User: What surface does this antibody Fv cover on its target, a phasin domain-containing protein from Paracoccaceae?

Target: MSFQWDDFIKRVLDGASLLAAQTVKGAVDQARKDTETFLRDTREKLERWTRALAKGDLERDEFELLIAARRSNMKMHALQAAGVTQNSLERFRSGLISLLIDSAFDVVS

Starting antibody: VH: EVQLVESGGGLVQPGGSLRLSCAASGFTIRSSVISWVRQAPGKGLEWVASIVLLFGLTDYADSVKGRFTISADTSKNTAYLQMNSLRAEDTAVYYCARGKIHNPALDLWGQGTLVTVSS VL: DIQMTQSPSSLSASVGDRVTITCRASQDINKYLAWYQQKPGKAPKLLIYSADSLQSGVPSRFSGSGSGTDFTLTISSLQPEDFATYYCQQTLILAFTFGQGTKVEIK

Backbone model:
Amino acid sequence: MSFQWDDFIKRVLDGASLLAAQTVKGAVDQARKDTETFLRDTREKLERWTRALAKGDLERDEFELLIAARRSNMKMHALQAAGVTQNSLERFRSGLISLLIDSAFDVVS
Amino acid sequence: EVQLVESGGGLVQPGGSLRLSCAASGFTIRSSVISWVRQAPGKGLEWVASIVLLFGLTDYADSVKGRFTISADTSKNTAYLQMNSLRAEDTAVYYCARGKIHNPALDLWGQGTLVTVSS
Amino acid sequence: DIQMTQSPSSLSASVGDRVTITCRASQDINKYLAWYQQKPGKAPKLLIYSADSLQSGVPSRFSGSGSGTDFTLTISSLQPEDFATYYCQQTLILAFTFGQGTKVEIK
């Protein structure tokens, strides 16, 4: 049950690069920057909730709801400044939520 | 044990259809990048299609776009390649292979299934 | 789509030789490059991912280098089991395209 924040960040950033290449083509660097900003700003919550998930103090569906609620915290300033369409931005946010959940489940198992 | 097993290959006439299956065990395809890669006799590897279920993404090589459809059934942990309007140049060994979302390099391959398209 | 070009298409070498194979991408793919080995009648096997990271179980005589558009696979001392065809693949963006392959043959 060893949660490693650096491993979680690496998984999320690499997965976000794949997601960005397909959803916000031409703005992958901006997507990585926005993802880094979100991870930094949400670190305390993400670490706390992932540790609770690993201990069994938080159910999987409860964890999913907590992460989904962070959609409004994904400001995406760099992507917006790059002129990414609203539809592409929404696809990136949705993929990032799914990626955060999957990466947490992967590292706690 | 972690593995992929392809099935559904065979001999088919031009214009015909086949459906290939790729059954996964030891891991879930939900969090994987599943790819079909083909190799014509004596030729190199050609990427055909991929599905990334977590992101709702599919894509195809230009040579098969509009004729082939990649799909998956998570309840059966199985990916599929529906091949329609087959042509002689589609003759190849078809591999399914897995990469991870954070590392899509193909670290697990099936043994391949032969598709022969001839009159 | 990103085109991947390998060089050379084939080479002949002796056991113990240092072998270098190159791969060039038609656009910047950062570090997202994989190398595979394929022997006749077998599925390909992953050797290197992320340009320079050795896959588990792969001998340390294999190494990868490069970033951006130019990449190299090196076999420091060729062994009898290394006679095979080698492929690069970009792993940045769908269509995950392959190079055309490099056949390494016994001299």
């Amino acid at each position: 049950m060893s949660f490693q924040w650096d491993d979680f960040i690496k998984r999320v950033l690499d997965g976000a690069s794949l997601l960005a290449a397909q959803t916000v083509k031409g703005a992958v660097d901006q997507a990585r920057k926005d993802t880094e900003t979100f991870l930094r700003d949400t670190r305390e919550k993400l670490e706390r909730w992932t540790r609770a998930l690993a201990k069994g103090d938080l159910e999987r569906d409860e964890f999913e709801l907590l992460i989904a609620a962070r959609r409004s915290n994904m400001k995406m300033h760099a992507l917006q400044a790059a002129g990414v369409t609203q539809n592409s931005l929404e696809r990136f946010r949705s993929g990032l939520i799914s990626l955060l959940i999957d990466s947490a489940f992967d590292v706690v198992s | 044990e972690v593995q992929l097993v392809e099935s559904g290959g065979g001999l088919v006439q031009p214009g015909g259809s086949l459906r290939l299956s790729c059954a996964a065990s030891g891991f879930t395809i939900r969090s994987s990048v599943i790819s079909w890669v083909r190799q014509a006799p004596g030729k190199g590897l050609e990427w055909v299609a991929s599905i990334v279920l977590l992101f709702g993404l599919t894509d195809y090589a230009d040579s098969v776009k509009g004729r082939f459809t990649i799909s998956a059934d998570t309840s059966k942990n199985t990916a599929y390649l529906q091949m329609n309007s087959l042509r002689a140049e589609d003759t190849a060994v078809y591999y399914c292979a897995r990469g991870k979302i954070h590392n899509p390099a193909l670290d697990l391959w099936g043994q391949g299934t032969l598709v022969t398209v001839s009159s | 789509d990103i085109q991947m070009t390998q060089s050379p298409s084939s080479l002949s070498a002796s056991v113990g030789d240092r072998v270098t194979i190159t791969c060039r991408a038609s656009q910047d793919i950062n570090k997202y490059l994989a190398w595979y080995q394929q022997k006749p009648g077998k599925a390909p096997k992953l050797l290197i991912y992320s340009a320079d990271s050795l896959q588990s179980g792969v001998p340390s005589r294999f190494s990868g280098s490069g970033s951006g558009t130019d990449f190299t696979l090196t076999i420091s001392s060729l062994q009898p089991e290394d006679f095979a065809t080698y492929y690069c693949q970009q792993t940045l963006i769908l269509a995950f395209t392959f190079g055309q392959g490099t056949k390494v043959e016994i001299k």

Advisor: It covers a helical surface where target L18, L19, A21 and L99 offer nonpolar contacts, alongside polar Q22 and charged residues such as R11 and D102. Numbering runs sequentially along each chain. All structures and outcomes here are computed predictions, with no binding measurements behind them.

User: Taking the best design so far as the parent sequence each time, what do heavy F55P and heavy L57T do together?

Advisor: This mutant is a far poorer predicted binder. In the parent's CDR-H2, heavy F55 rests against target L18, L19, G95 and L99, and heavy L57 lies against target Q22. The mutant cannot be placed reliably on the target, so its contacts are unknown. Proline removes the aromatic ring and restricts the backbone, which plausibly does the damage, but its effect cannot be separated from the threonine's.

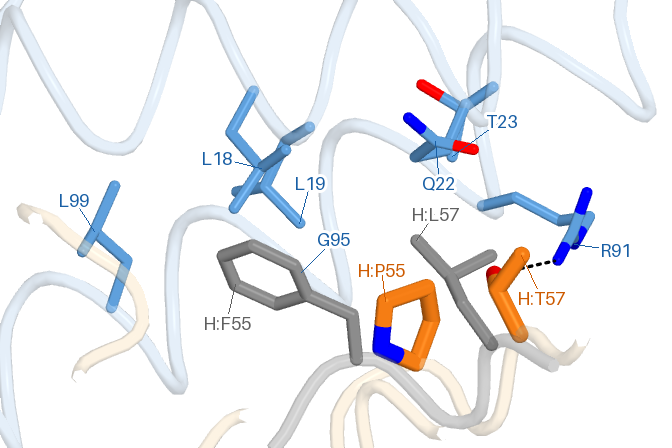
Heavy F55P and L57T near target L18, L19, Q22, G95 and L99, with old side chains gray, new ones orange and target residues blue. Throughout, dashed lines are the polar contacts of just the one model drawn; the text follows the consensus of the predictions, so the two can differ.

User: What about heavy H102Y with light L94N?

Advisor: The pair is predicted to impair binding. Heavy 102, in CDR-H3, leans on target R11 as either histidine or tyrosine. Light 94, in CDR-L3, still meets target Q22 as asparagine, but its backbone hydrogen bond to that residue disappears. That loss may contribute, though either mutation could be responsible.

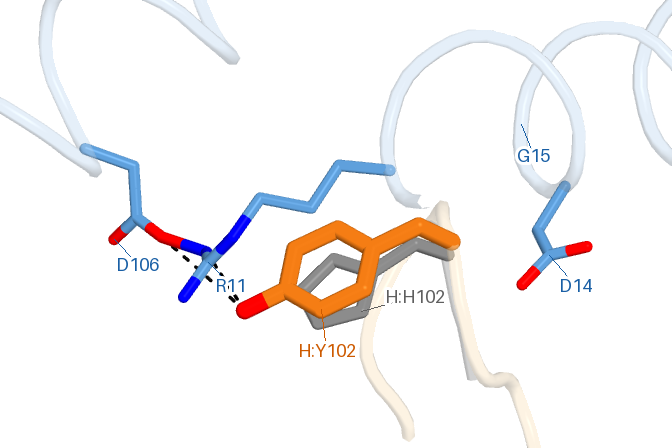
Heavy H102Y beside target R11, D14, G15 and D106.

User: And heavy L57I alone?

Advisor: Predicted binding is essentially unchanged, so leucine stays. The two side chains are similar in size and hydrophobicity, and both lie against target Q22. Elsewhere, light Y32 gains a hydrogen bond to target D14, without a clear overall benefit.

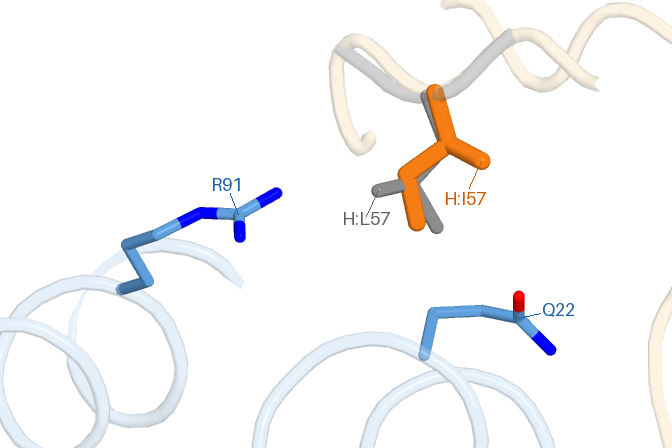
Heavy L57I with target Q22 and R91.

User: How does light F96L fare?

Advisor: It is computed to be neutral and is not kept. The phenylalanine in CDR-L3 reaches target L18, whereas the smaller leucine makes no lasting contact. Heavy F55 also loses its contact with target L18, so these particular contacts appear dispensable in this setting.

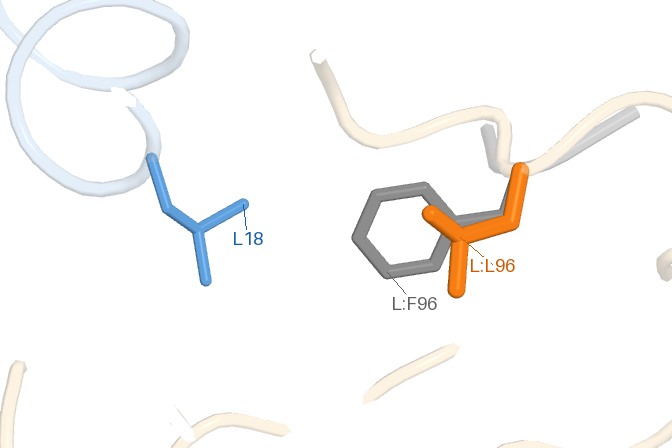
Light F96L next to target L18.

User: What happens with light K31R?

Advisor: The modelled interaction stays about as strong, and the parent sequence stands. This CDR-L1 mutation preserves the positive charge, and neither side chain consistently engages the target in this background.

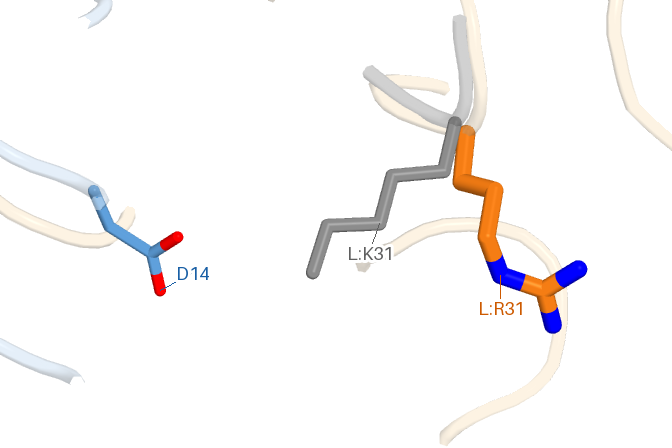
Light K31R near target D14.

User: What does heavy I101V do?

Advisor: It is predicted to improve binding, and this mutant becomes the parent sequence. Valine is one carbon smaller than isoleucine, and both only graze target D14, G15, L18 and L99 from CDR-H3. Elsewhere, light Y32 gains a hydrogen bond to target D14, while heavy F55 loses touch with target L18. Both shifts also occur in neutral mutants, so the contacts do not explain the gain.

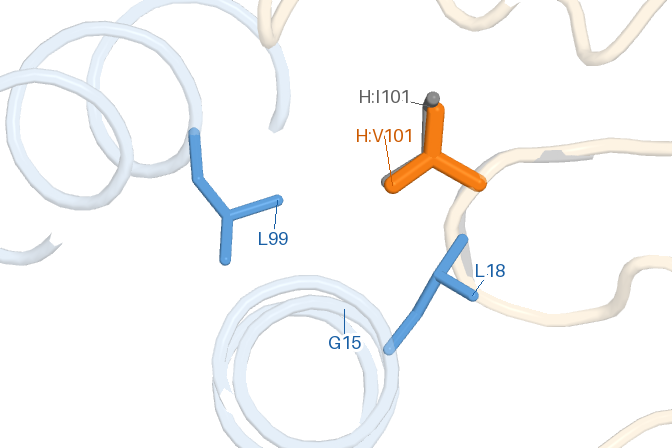
Heavy I101V among target G15, L18 and L99.

User: How about heavy L54E together with light L94F?

Advisor: The modelled interaction gets much weaker. Heavy L54 sits against target S98, L99 and D102. Glutamate still contacts target S98 and D102 and forms a hydrogen bond to the backbone of target L99, but it brings a negative charge close to that of D102. Light F94 keeps contact with target Q22 while losing the backbone hydrogen bond. Charge repulsion is a likely contributor, although the two mutations are not tested apart.

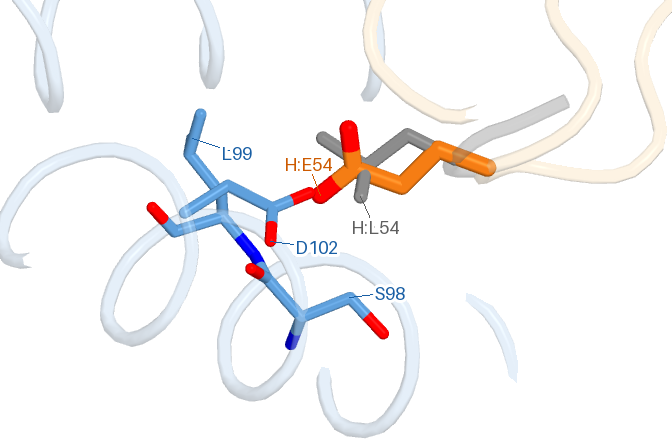
Heavy L54E beside target S98, L99 and D102.

User: What is the result for heavy F55W?

Advisor: This mutant is a better predicted binder and becomes the parent sequence. Phenylalanine contacts target L19, G95 and L99; tryptophan keeps those, reaches target L18 and forms a hydrogen bond to the backbone of target G95. Glycine leaves its backbone accessible, which probably suits a broad ring carrying an NH donor.

The light chain adjusts too. Light Y32 settles against target D14 and S17 and gains a hydrogen bond to target R32, while light L94 loses its backbone hydrogen bond to target Q22. The benefit may therefore extend beyond the mutated site.

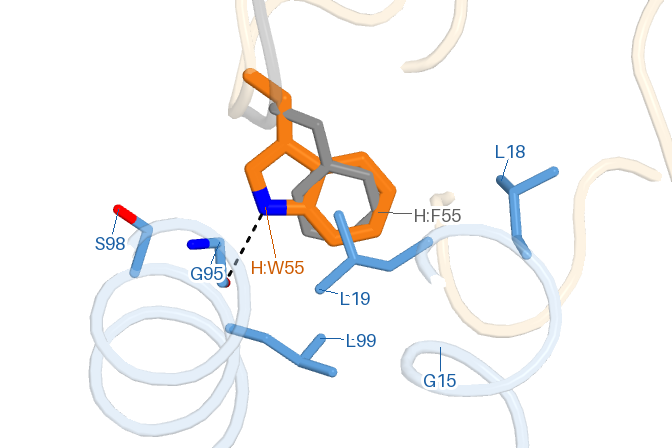
Heavy F55W among target L18, L19, G95 and L99.

User: And light L92H?

Advisor: Predicted binding hardly moves, so the mutation is left out. The leucine in CDR-L3 only brushes target L18 and A21, while histidine rests on target V28. Reaching that valine is apparently not enough by itself.

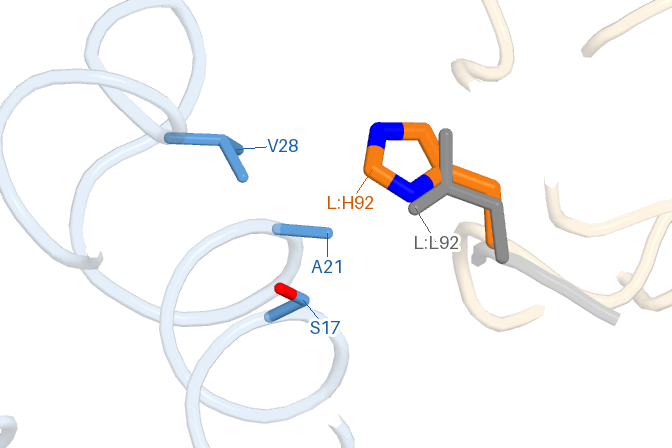
Light L92H with target S17, A21 and V28.

User: What does heavy V101Y do?

Advisor: It is computed to be unfavorable, and valine stays. Valine lightly touches target D14, G15, L18, L99 and D102. Tyrosine presses against target L99 and D102 and forms hydrogen bonds with target S103, including its backbone. These added contacts do not account for the decline. One possibility is that the bulky ring strains the loop or disturbs the fit of its neighbors.

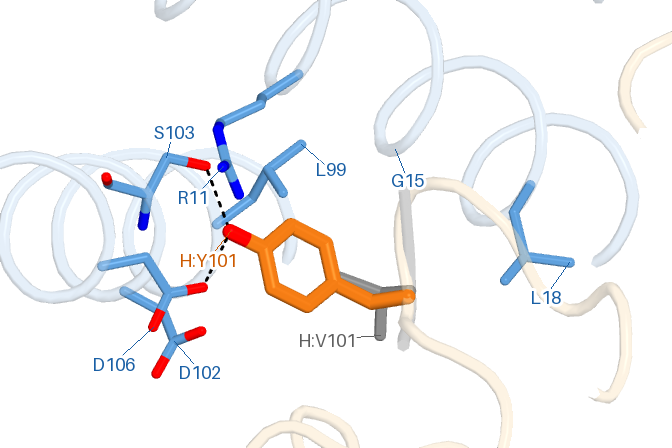
Heavy V101Y near target L18, L99, D102 and S103.

User: What about light L92F with light I93S?

Advisor: Together they are predicted to boost binding, and both join the parent sequence. Where light L92 only skims target L18 and A21, phenylalanine sits against target A21 and V28. Light 93 gives up isoleucine's firm contact with target A21, as serine just grazes target L18, A21 and Q22. The nonpolar ring may cover this hydrophobic patch better than leucine or histidine, with serine making room, but neither mutation can be credited alone.

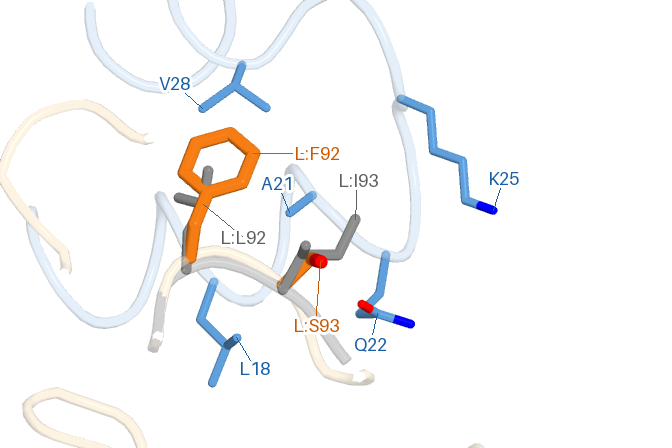
Light L92F and I93S beside target L18, A21, Q22 and V28.

User: How does light S93D compare with that?

Advisor: It is an equally good predicted binder, near enough, and serine remains. Aspartate makes the same glancing contacts with target L18, A21 and Q22, suggesting that this position is peripheral enough to tolerate a charge.

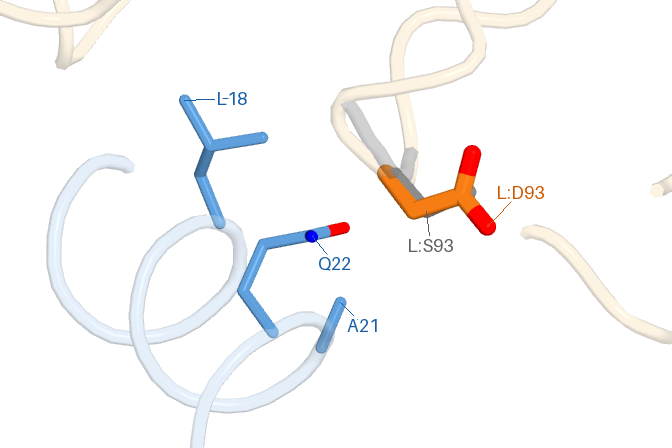
Light S93D near target L18, A21 and Q22.

User: What does light K31R do in the current parent sequence?

Advisor: Again it is computed to be neutral, and lysine stays. Light K31 now forms a salt bridge with target D14 while lying near the positive charge of target K10. Arginine keeps both the attraction and the repulsion, which probably explains the similar outcome.

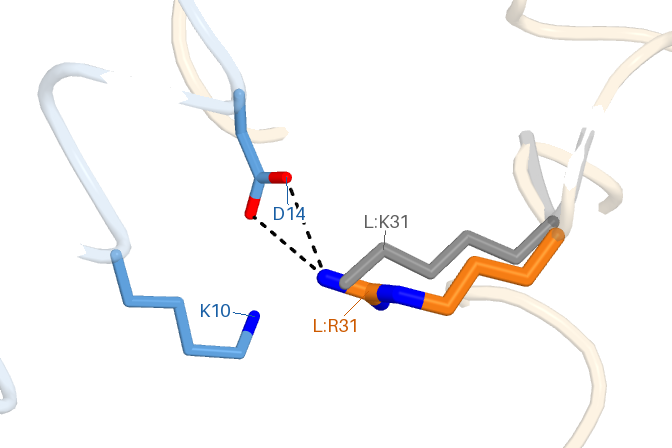
Light K31R with target K10 and D14.

User: And heavy D107A?

Advisor: The modelled interaction holds steady, and the mutation is not adopted. Neither aspartate nor alanine at this CDR-H3 position has a persistent contact with the target, so the charge seems to matter little to the interface.

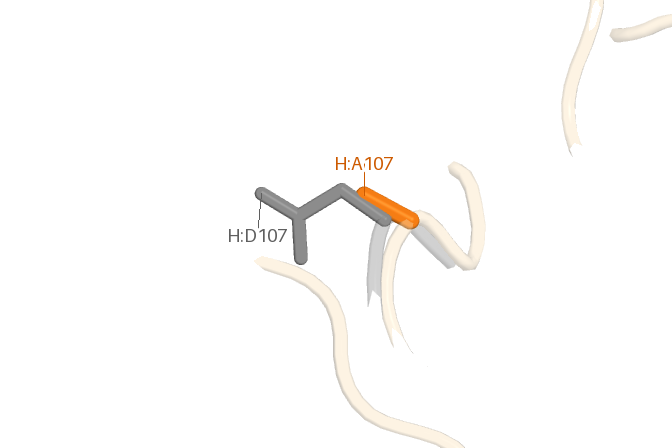
Heavy D107A, with no target residue close enough to be drawn.

User: What happens with heavy V101I?

Advisor: It is predicted to leave binding about the same, so valine is retained. Both side chains graze target G15, L18 and L99, and valine also brushes target D14 and D102. This reverses a mutation that was favorable earlier, at no clear cost, so valine's advantage seems to depend on the surrounding sequence.

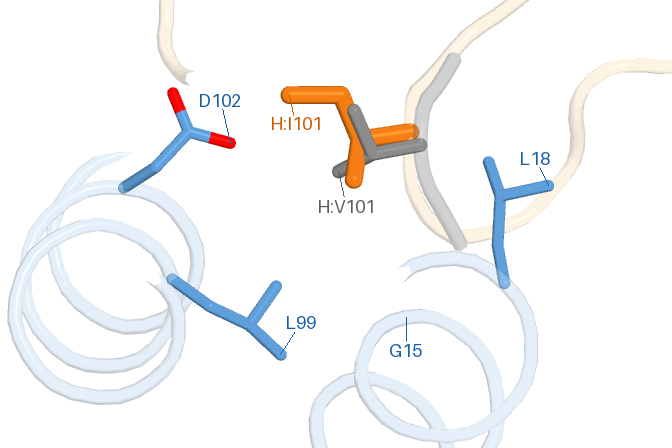
Heavy V101I among target G15, L18, L99 and D102.

User: Which design comes out best overall?

Advisor: It carries heavy F55W and I101V with light L92F and I93S. It is a far better predicted binder than the starting antibody, and its interface is modelled with confidence.

Final antibody: VH: EVQLVESGGGLVQPGGSLRLSCAASGFTIRSSVISWVRQAPGKGLEWVASIVLLWGLTDYADSVKGRFTISADTSKNTAYLQMNSLRAEDTAVYYCARGKVHNPALDLWGQGTLVTVSS VL: DIQMTQSPSSLSASVGDRVTITCRASQDINKYLAWYQQKPGKAPKLLIYSADSLQSGVPSRFSGSGSGTDFTLTISSLQPEDFATYYCQQTFSLAFTFGQGTKVEIK

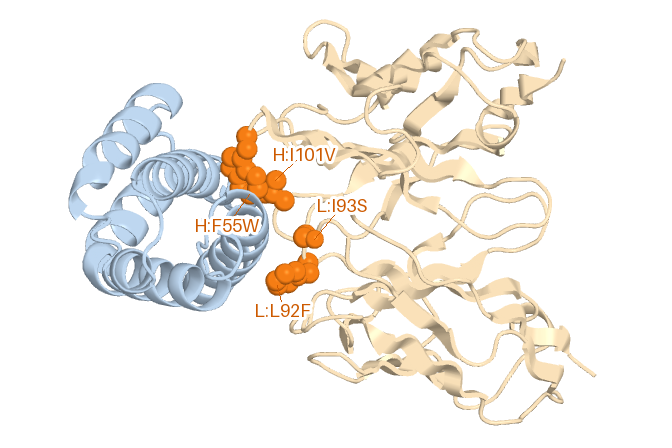
The whole final complex, with the target pale blue, the antibody pale orange and side chains that differ from the start as orange spheres.

User: So what does this target want from a binder?

Advisor: The predictions favor aromatic side chains on its nonpolar patches. Tryptophan at heavy 55 covers target L18, L19, G95 and L99 and donates a hydrogen bond to the glycine's backbone. Phenylalanine at light 92 covers target A21 and V28, paired with a small polar residue at light 93.

Around these, the final model has heavy L54 against target S98 and D102, and heavy L57 and light L94 against target Q22, with the backbone hydrogen bond from light L94 restored. Polar contacts complete the interface: heavy H102 hydrogen bonds to target R11, light Y32 does so to target D14 and S17, and lysine or arginine at light 31 pairs with target D14. Heavy 101 is best kept modest and aliphatic, while light 96 tolerates leucine and heavy 107 tolerates alanine.

The predictions argue against tyrosine at heavy 101, despite its extra contacts. They also caution against proline at heavy 55, a negative charge at heavy 54 beside target D102, and asparagine or phenylalanine at light 94, though each of those warnings comes from a double mutant and is less certain.